The binder covered a patch of an ATPase from Devosia where strands, loops and a helix came together. Aromatic side chains formed the middle of this surface, and acidic ones lay around its rim. The binder was a 64-residue minibinder that presented two helices to it.

Target sequence: MNETSFTTAFTVDQSPEAAFAAITDPRAWWSGEFEGGTKKLGDVFSYRYQDFHYSKQVVTELVPNKRVAWQVVEGTLSFVEDKTEWVGTTIIFDIGLKDGKTEVVFTHEGIAPSVECYDTCSDAWTSLIQGSLKQLIQSGKTELIELAAPAV

Starting binder sequence: NKMKDEELREIDRQLPIVRSQIRTVFDALMNGDSENSEELQIRFKELFKIKRELKKLRSEVESQ

The two are predicted to dock like this:
């Protein structure tokens, strides 16, 4: 079945660096309980939201200011028949330029219309990405303050 | 086929309603209504099952 995986995109006035910093700090925008590191290639982190969602991700791609990818290696959704349908899917953020602004393109590769959670997962992702993540970047809180380290 | 088209149309009318009900229950759960949390979780799973059954029926009708 050749279906399009869920994707959504936004632009912001802030830098690609600010977007990258926000994306690699999902504790700040993906509401739920986290364990593990999220900022280094090969980091493993888990996400839990009440009794509905557990997932464990590995940071499989981390290209500074350009791309972040997480492969889902464990997961349980309590409300679907195939409770492990997230396993083997990939969560991808691509950072680029569009019309002189920073563009973030979010894709959850493997979550397509035939997947049982698609409608609910798409609604939840849209709220998180277009709301929480975008607003975090727009707040300016993830702009990097370049601090010159003393030469030693 | 007119009869097939009418059955598909009715299923396609019902699916958005069930999706909207799922969204409403999900939003209520996310807003932390702890007094009704168990009932809302049961309702959420029931609505997913109804949606699953509607999609299965749609596939069966479409293949007739």

All structures and outcomes described here were model predictions, and none came from an experiment.

At the start, the binder's first helix laid F26, L29 and M30 against target Y49, F52 and A124, while its second helix brought F44 and F48 to the region around target F79. Basic binder residues formed salt bridges with the acidic rim. Each candidate carried mutations in the binder and was compared with the parent, meaning the best design up to that point.

The first candidate was F44W+F48V, on the second helix. F44 had rested against target F52, F79 and T120, and F48 against target F79, V80, E116 and T120. With these mutations, the binder was predicted to grip the target far worse. It could not be placed reliably, so no new contacts could be read. Enlarging one ring while replacing its neighbor with a short, branched side chain plausibly spoiled the fit around target F79.

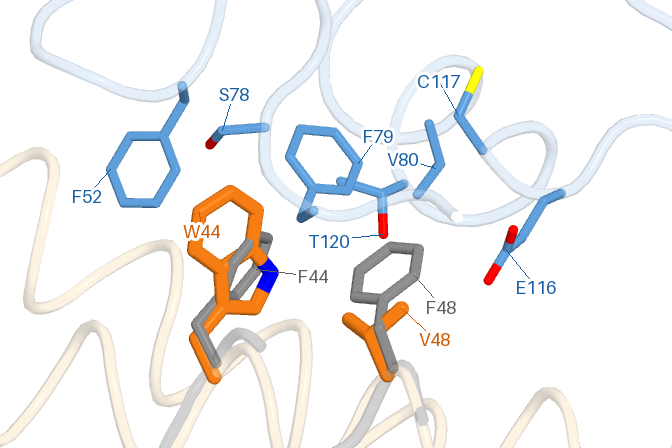
F44W+F48V laid onto the parent's pose near target F52, F79, V80 and T120, with old side chains in gray, new ones in orange and target residues in blue. Each close-up shows one of several predicted models, with close polar atoms joined by dashes; the description keeps to bonds found in a majority of the models.

M30V+F44H changed both helices. M30 had lain against target Y49 and F52, and F44 against target F52, F79 and T120. Predicted affinity was far lower than the parent's, and no dependable binding arrangement emerged. Valine lacks methionine's reach and histidine is more polar than phenylalanine, so either could have weakened the nonpolar center.

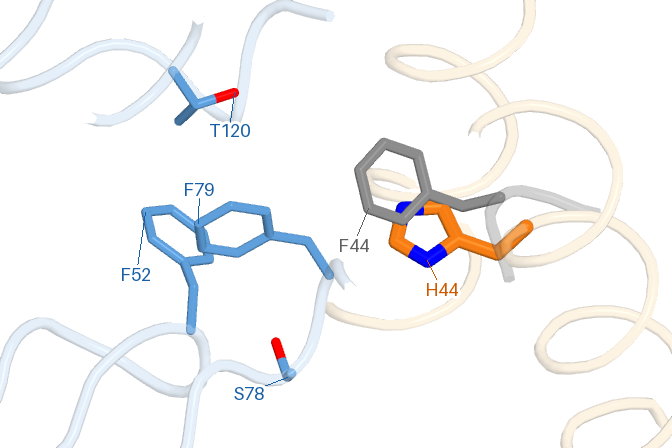
F44H beside target F52, S78, F79 and T120.

K51F+K55R replaced two lysines on the second helix, both of which had formed salt bridges with target D119. Were this pair adopted, the target was expected to be held far more weakly. The binder's position became uncertain. Phenylalanine cannot pair with a carboxylate, whereas arginine keeps the charge, but the two effects were not separated.

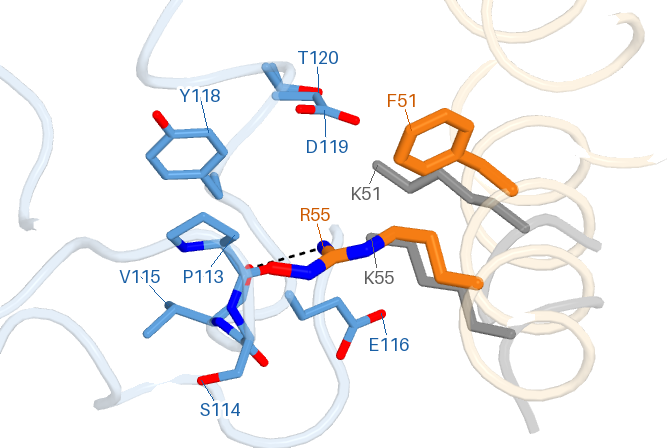
K51F+K55R near target E116, Y118, D119 and T120.

In N31S+K45E, N31 had made no lasting contact, while K45 had formed a salt bridge with target D51 and leaned on target S78 and F79. This candidate was a keeper, predicted to bind better, and it became the parent. S31 grazed target Y49, and E45 accepted a hydrogen bond from target S78 while staying against F79. A carboxylate is a good partner for a serine hydroxyl, which may have outweighed the lost salt bridge, although S31 could also have contributed.

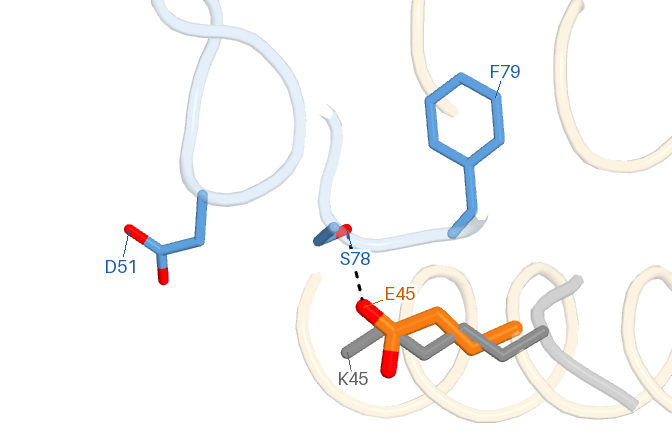
K45E with target D51, S78 and F79.

R23Y+F26V altered the first helix, where R23 had paired with target D123 and F26 had nestled among target F52, T120 and A124. Relative to the parent, the mutations seemed in the model to strongly disfavor complex formation. No trustworthy placement was found. Tyrosine removed a charge facing the acidic rim, and valine was probably too short to fill the space left by the ring.

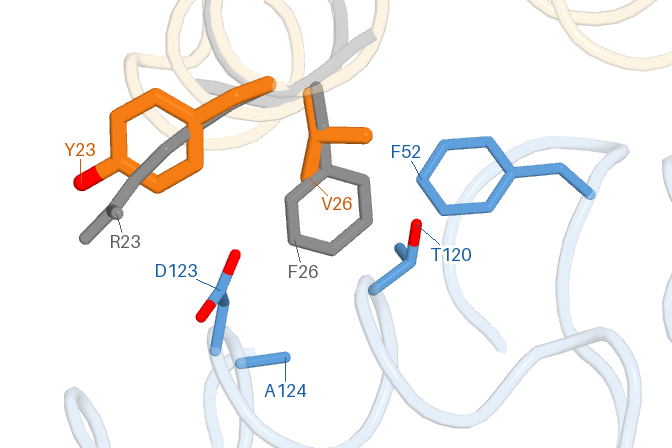
R23Y+F26V laid onto the parent's pose beside target F52, T120, D123 and A124.

Next came F44N+K51R. In this parent F44 touched target F79 and T120, and K51 only brushed target E116 and D119. With this pair, the computed grip was far worse, and the binder had no settled position. Since arginine preserved the charge at 51, the simpler suspect was a polar amide facing the ring of target F79, though the arginine was not cleared.

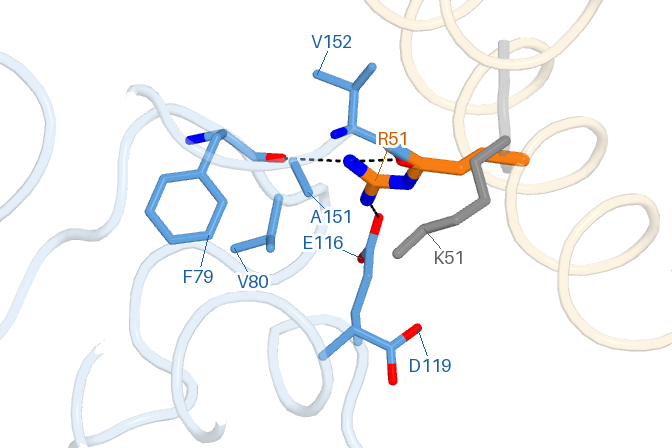
K51R near target F79, V80, E116 and D119.

F26N+F48A replaced one ring on each helix. F26 had contacted target F52, T120 and A124, and F48 had covered target F79, V80, E116 and T120. Modelled affinity fell far below the parent's, with no reliable geometry to inspect. Both replacements were smaller and one was polar, so much of the buried nonpolar surface was presumably lost.

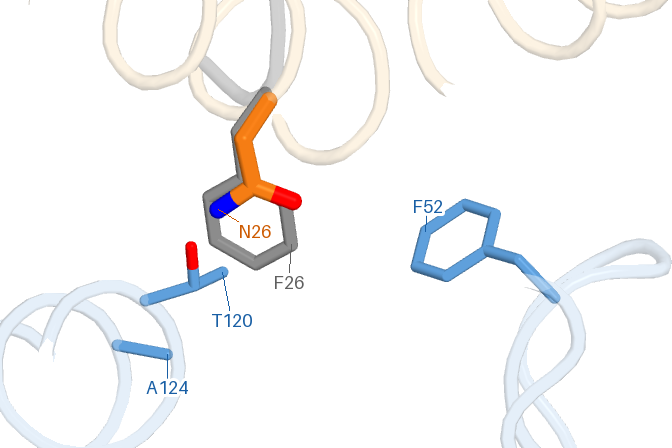
F26N laid onto the parent's pose among target F52, T120 and A124.

E38K+F44L lay on the second helix. E38 had no persistent partner, and F44 sat against target F79 and T120. Once these mutations were adopted, the target was predicted to be held more tightly, and the candidate became the parent. K38 came lightly against target D51, and L44 kept the contact with target F79 but not with T120. The charge reversal probably suited the nearby aspartate. Leucine showed that position 44 did not require a ring: a compact, nonpolar side chain was acceptable, whereas tryptophan, histidine and asparagine had appeared in losing candidates. Neither mutation could be credited alone.

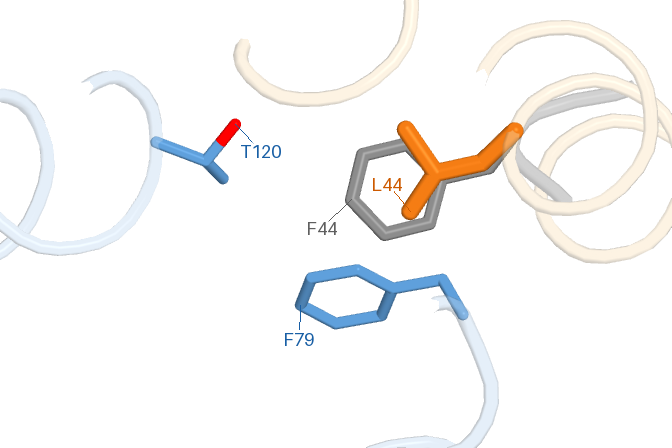
F44L next to target F79 and T120.

In S37G+E45Q, S37 had skimmed target Q50, and E45 had hydrogen-bonded to target S78 and lain against S78 and F79. This candidate was dropped, as it was predicted to bind worse. G37 had no stable contact, and Q45 stayed on target F79 without the bond to S78. Binder Q41 also exchanged its contacts with target D51, including a backbone hydrogen bond, for a hydrogen bond to target Q50. An amide is a weaker acceptor than a carboxylate, and glycine may have loosened the helix, so both were plausible causes.

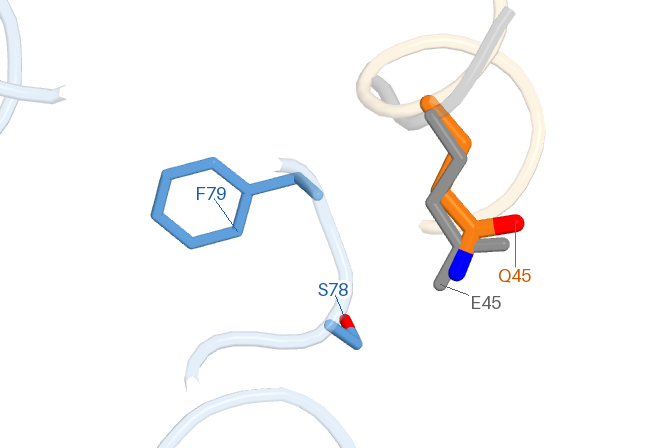
E45Q facing target S78 and F79.

R23F+E45Y substituted aromatic residues for R23, the partner of target D123, and E45, the partner of target S78 and F79. Complex formation appeared strongly disfavored in the prediction. F23 lay against target D119 and D123, while Y45 made only glancing contact with target S78, F79 and K83. Binder Q41 again lost its bond to the backbone of target D51. New links from binder S37 to target Q50 and binder K51 to target D119 did not compensate. The rings probably made poor substitutes at sites that had offered polar partners.

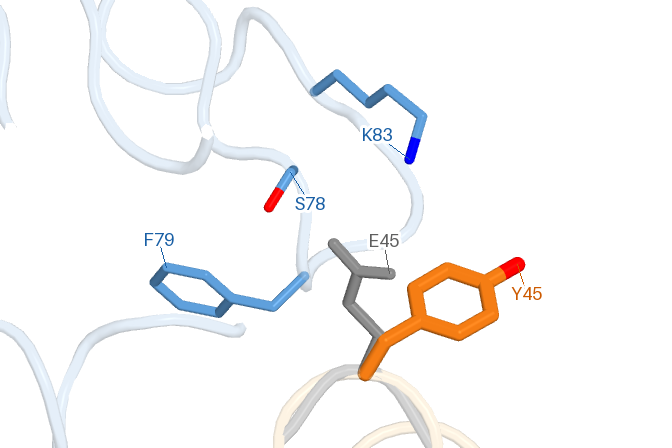
E45Y near target S78, F79 and K83.

K38N+R52Y involved two basic residues. K38 had lightly touched target D51, while R52 had donated a hydrogen bond to the backbone of target F79, rested on target E81 and formed a salt bridge with target E116. With these mutations, the predicted grip was far worse, and the binder could not be located with any certainty. Tyrosine cannot reproduce arginine's combination of positive charge and multiple donors, which made position 52 the likelier cause.

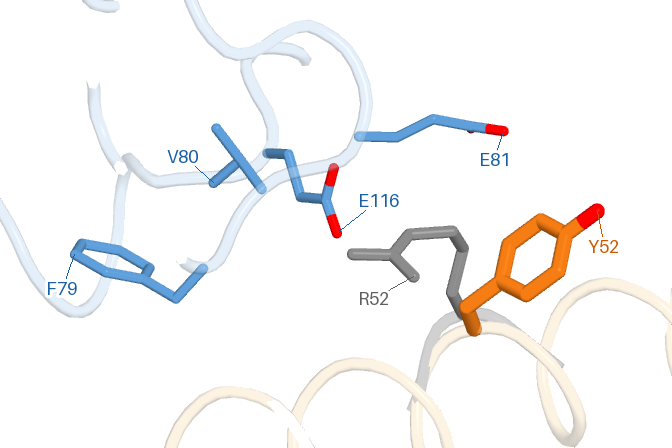
R52Y laid onto the parent's pose by target F79, V80, E81 and E116.

K51R+R52L changed adjacent positions. K51 had just reached target E116, and R52 had engaged target F79, E81 and E116. Expected affinity was far lower, and the modelled complex was too uncertain to interpret. Leucine offers neither charge nor side-chain hydrogen bonds, and an arginine one position earlier, pointing elsewhere around the helix, apparently could not stand in.

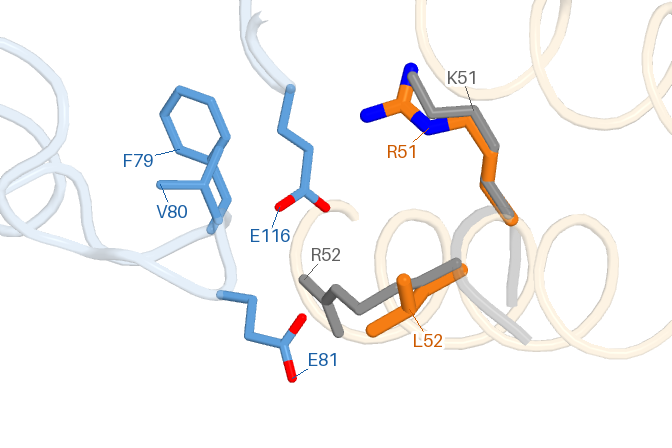
K51R+R52L laid onto the parent's pose near target F79, V80, E81 and E116.

E7R+F26Y paired a mutation at E7, which had no regular contact, with one at F26, which touched target F52, T120 and A124. Were it adopted, the target was predicted to be held about equally tightly, so the parent stayed. R7 remained unengaged, while Y26 kept the old contacts and reached target F79 too. Binder R19 settled against target D119, but binder R23 lost its salt bridge with target D123. Set beside the valine and asparagine candidates, this suggested that the ring mattered at 26 and an added hydroxyl was tolerated.

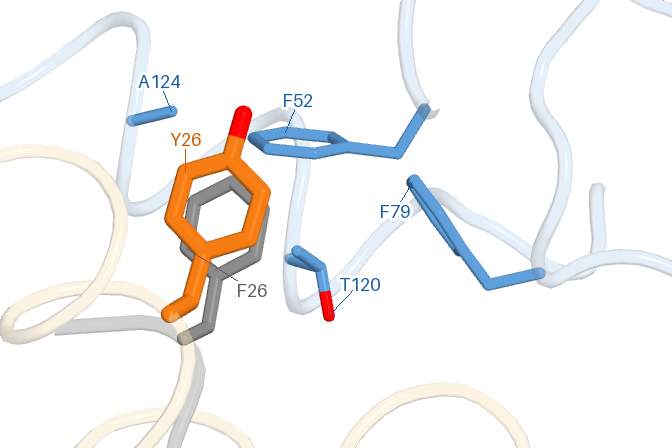
F26Y among target F52, F79, T120 and A124.

N1S+D5R lay at the binder's amino terminus, where neither residue had held on to the target. The prediction showed neither gain nor loss, and the parent was retained. S1 and R5 were equally uninvolved. Making the binder more positive apparently did little when the charge was far from the acidic rim.

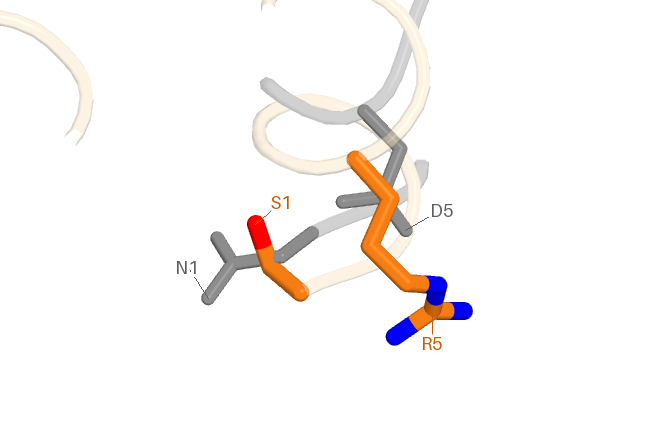
N1S+D5R, with no target residue close enough to be drawn.

In F48W+K51Y, F48 had lain across target F79, V80 and E116, and K51 had been in faint contact with target E116. Relative to the parent, these mutations were computed to strongly disfavor the complex, and no credible placement resulted. Tryptophan may have been too bulky for a site where smaller residues had also fared badly. However, every candidate that changed K51 had lost too, so the blame remained shared.

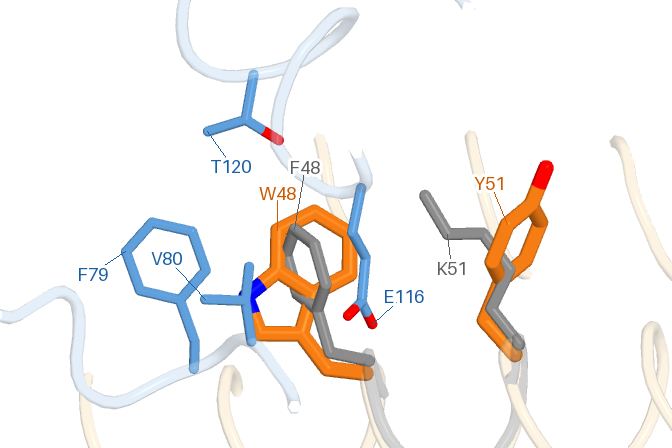
F48W+K51Y laid onto the parent's pose over target F79, V80, E116 and T120.

R23K+S37P changed R23, which had formed a salt bridge with target D123, and S37, which had grazed target Q50. With this pair, the binder was predicted to grip better, and it became the parent. K23 only brushed target D123, and P37 stayed in light contact with target Q50, so the contacts did not explain the gain. Proline is often favorable at the start of a helix and may have steadied the second one. Lysine kept the positive charge that tyrosine and phenylalanine had removed.

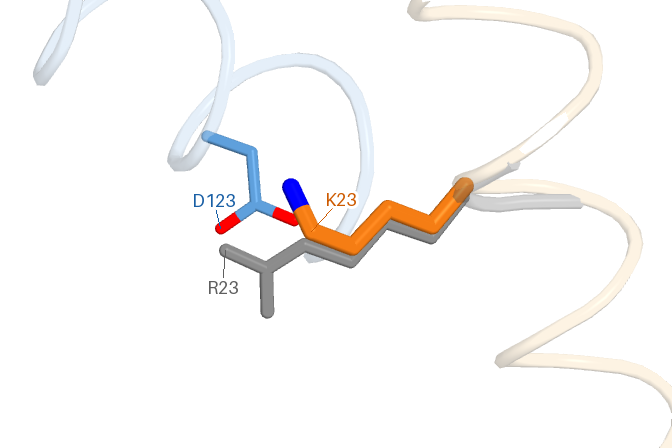
R23K beside target D123.

L29Y+F48I touched both helices. L29 had rested on target F52, with a backbone hydrogen bond to target Y49, and F48 had covered target F79, V80 and E116. Predicted affinity was far lower, and the binder found no well-defined position. Isoleucine is nonpolar but lacks a broad, flat face, which fitted a need for phenylalanine's shape at 48, though tyrosine at 29 might also have been responsible.

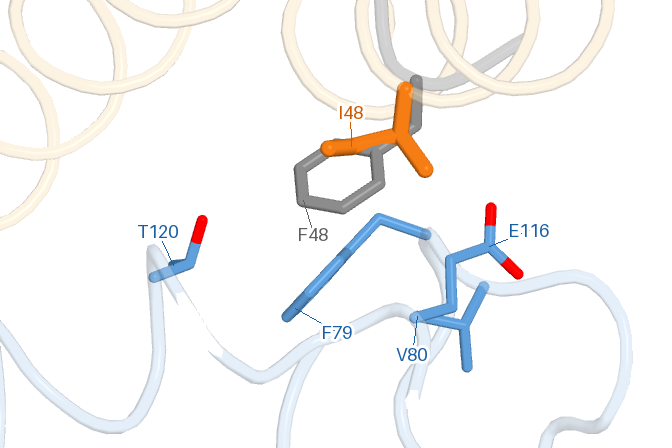
F48I laid onto the parent's pose against target F79, V80, E116 and T120.

I22L+L29Y was confined to the first helix. I22 had only just met target T120, and L29 had engaged target Y49 and F52. Were these mutations adopted, the target was expected to be held far more weakly. L22 had no steady contact, while Y29 lay against target Y49, Q50 and F52 and hydrogen-bonded to Q50. Binder R19 gained contacts with target D119 and D123, and binder L44 with target F52. Yet binder M30 lost target F52, and binder Q41 lost target D51. The larger ring may have displaced its neighbors, a reading consistent with both candidates containing L29Y.

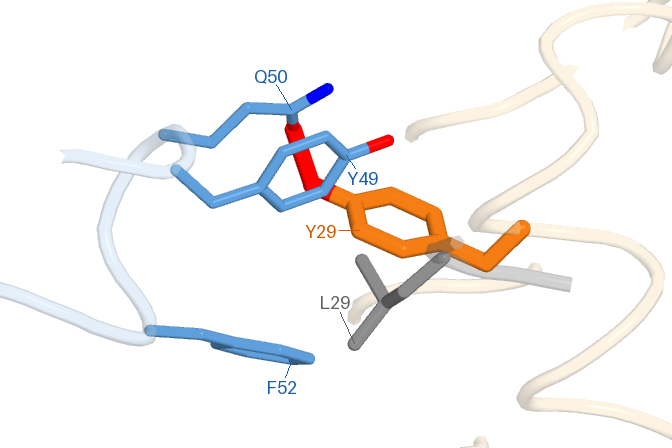
L29Y with target Y49, Q50 and F52.

The best design overall carried R23K+N31S+S37P+E38K+F44L+K45E. It was predicted to bind far better than the starting design, with a confidently modelled interface.

Final binder sequence: NKMKDEELREIDRQLPIVRSQIKTVFDALMSGDSENPKELQIRLEELFKIKRELKKLRSEVESQ

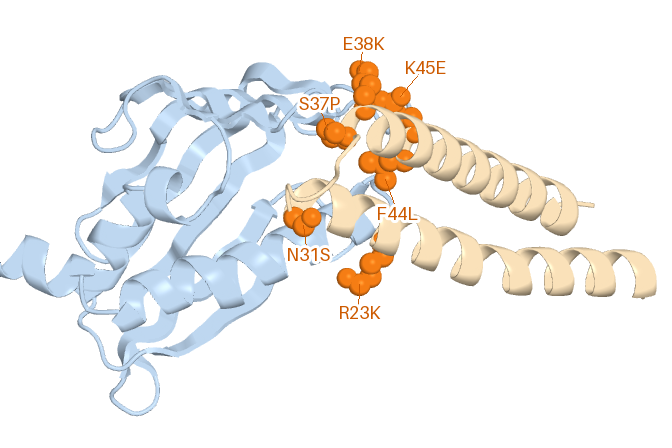
The whole final complex, with the target in pale blue, the binder in pale orange and side chains differing from the start as orange spheres.

Taken together, the predictions favored a closely fitted nonpolar center over target Y49, F52 and F79. On the binder, that meant phenylalanine or tyrosine at 26, leucine at 29 and 44, methionine at 30 and phenylalanine at 48. Around this center, they favored polar side chains with specific partners. In the final model, binder R19 paired with target D119, K38 with target D51, and R52 with target E116 and the F79 backbone. Binder E45 hydrogen-bonded to target S78, and Q41 to target S78 and the D51 backbone. Lysine at 23 and proline at 37 accompanied a predicted gain despite their light contacts.

Because mutations came in pairs, the warnings were inferences. The predictions argued against small residues at 26, polar or oversized ones at 44, tyrosine at 29, and replacing F48, K51 or R52. They also discouraged aromatic rings at the rim positions 23 and 45, where the preferred side chains were charged: positive toward target D123 and negative toward target S78.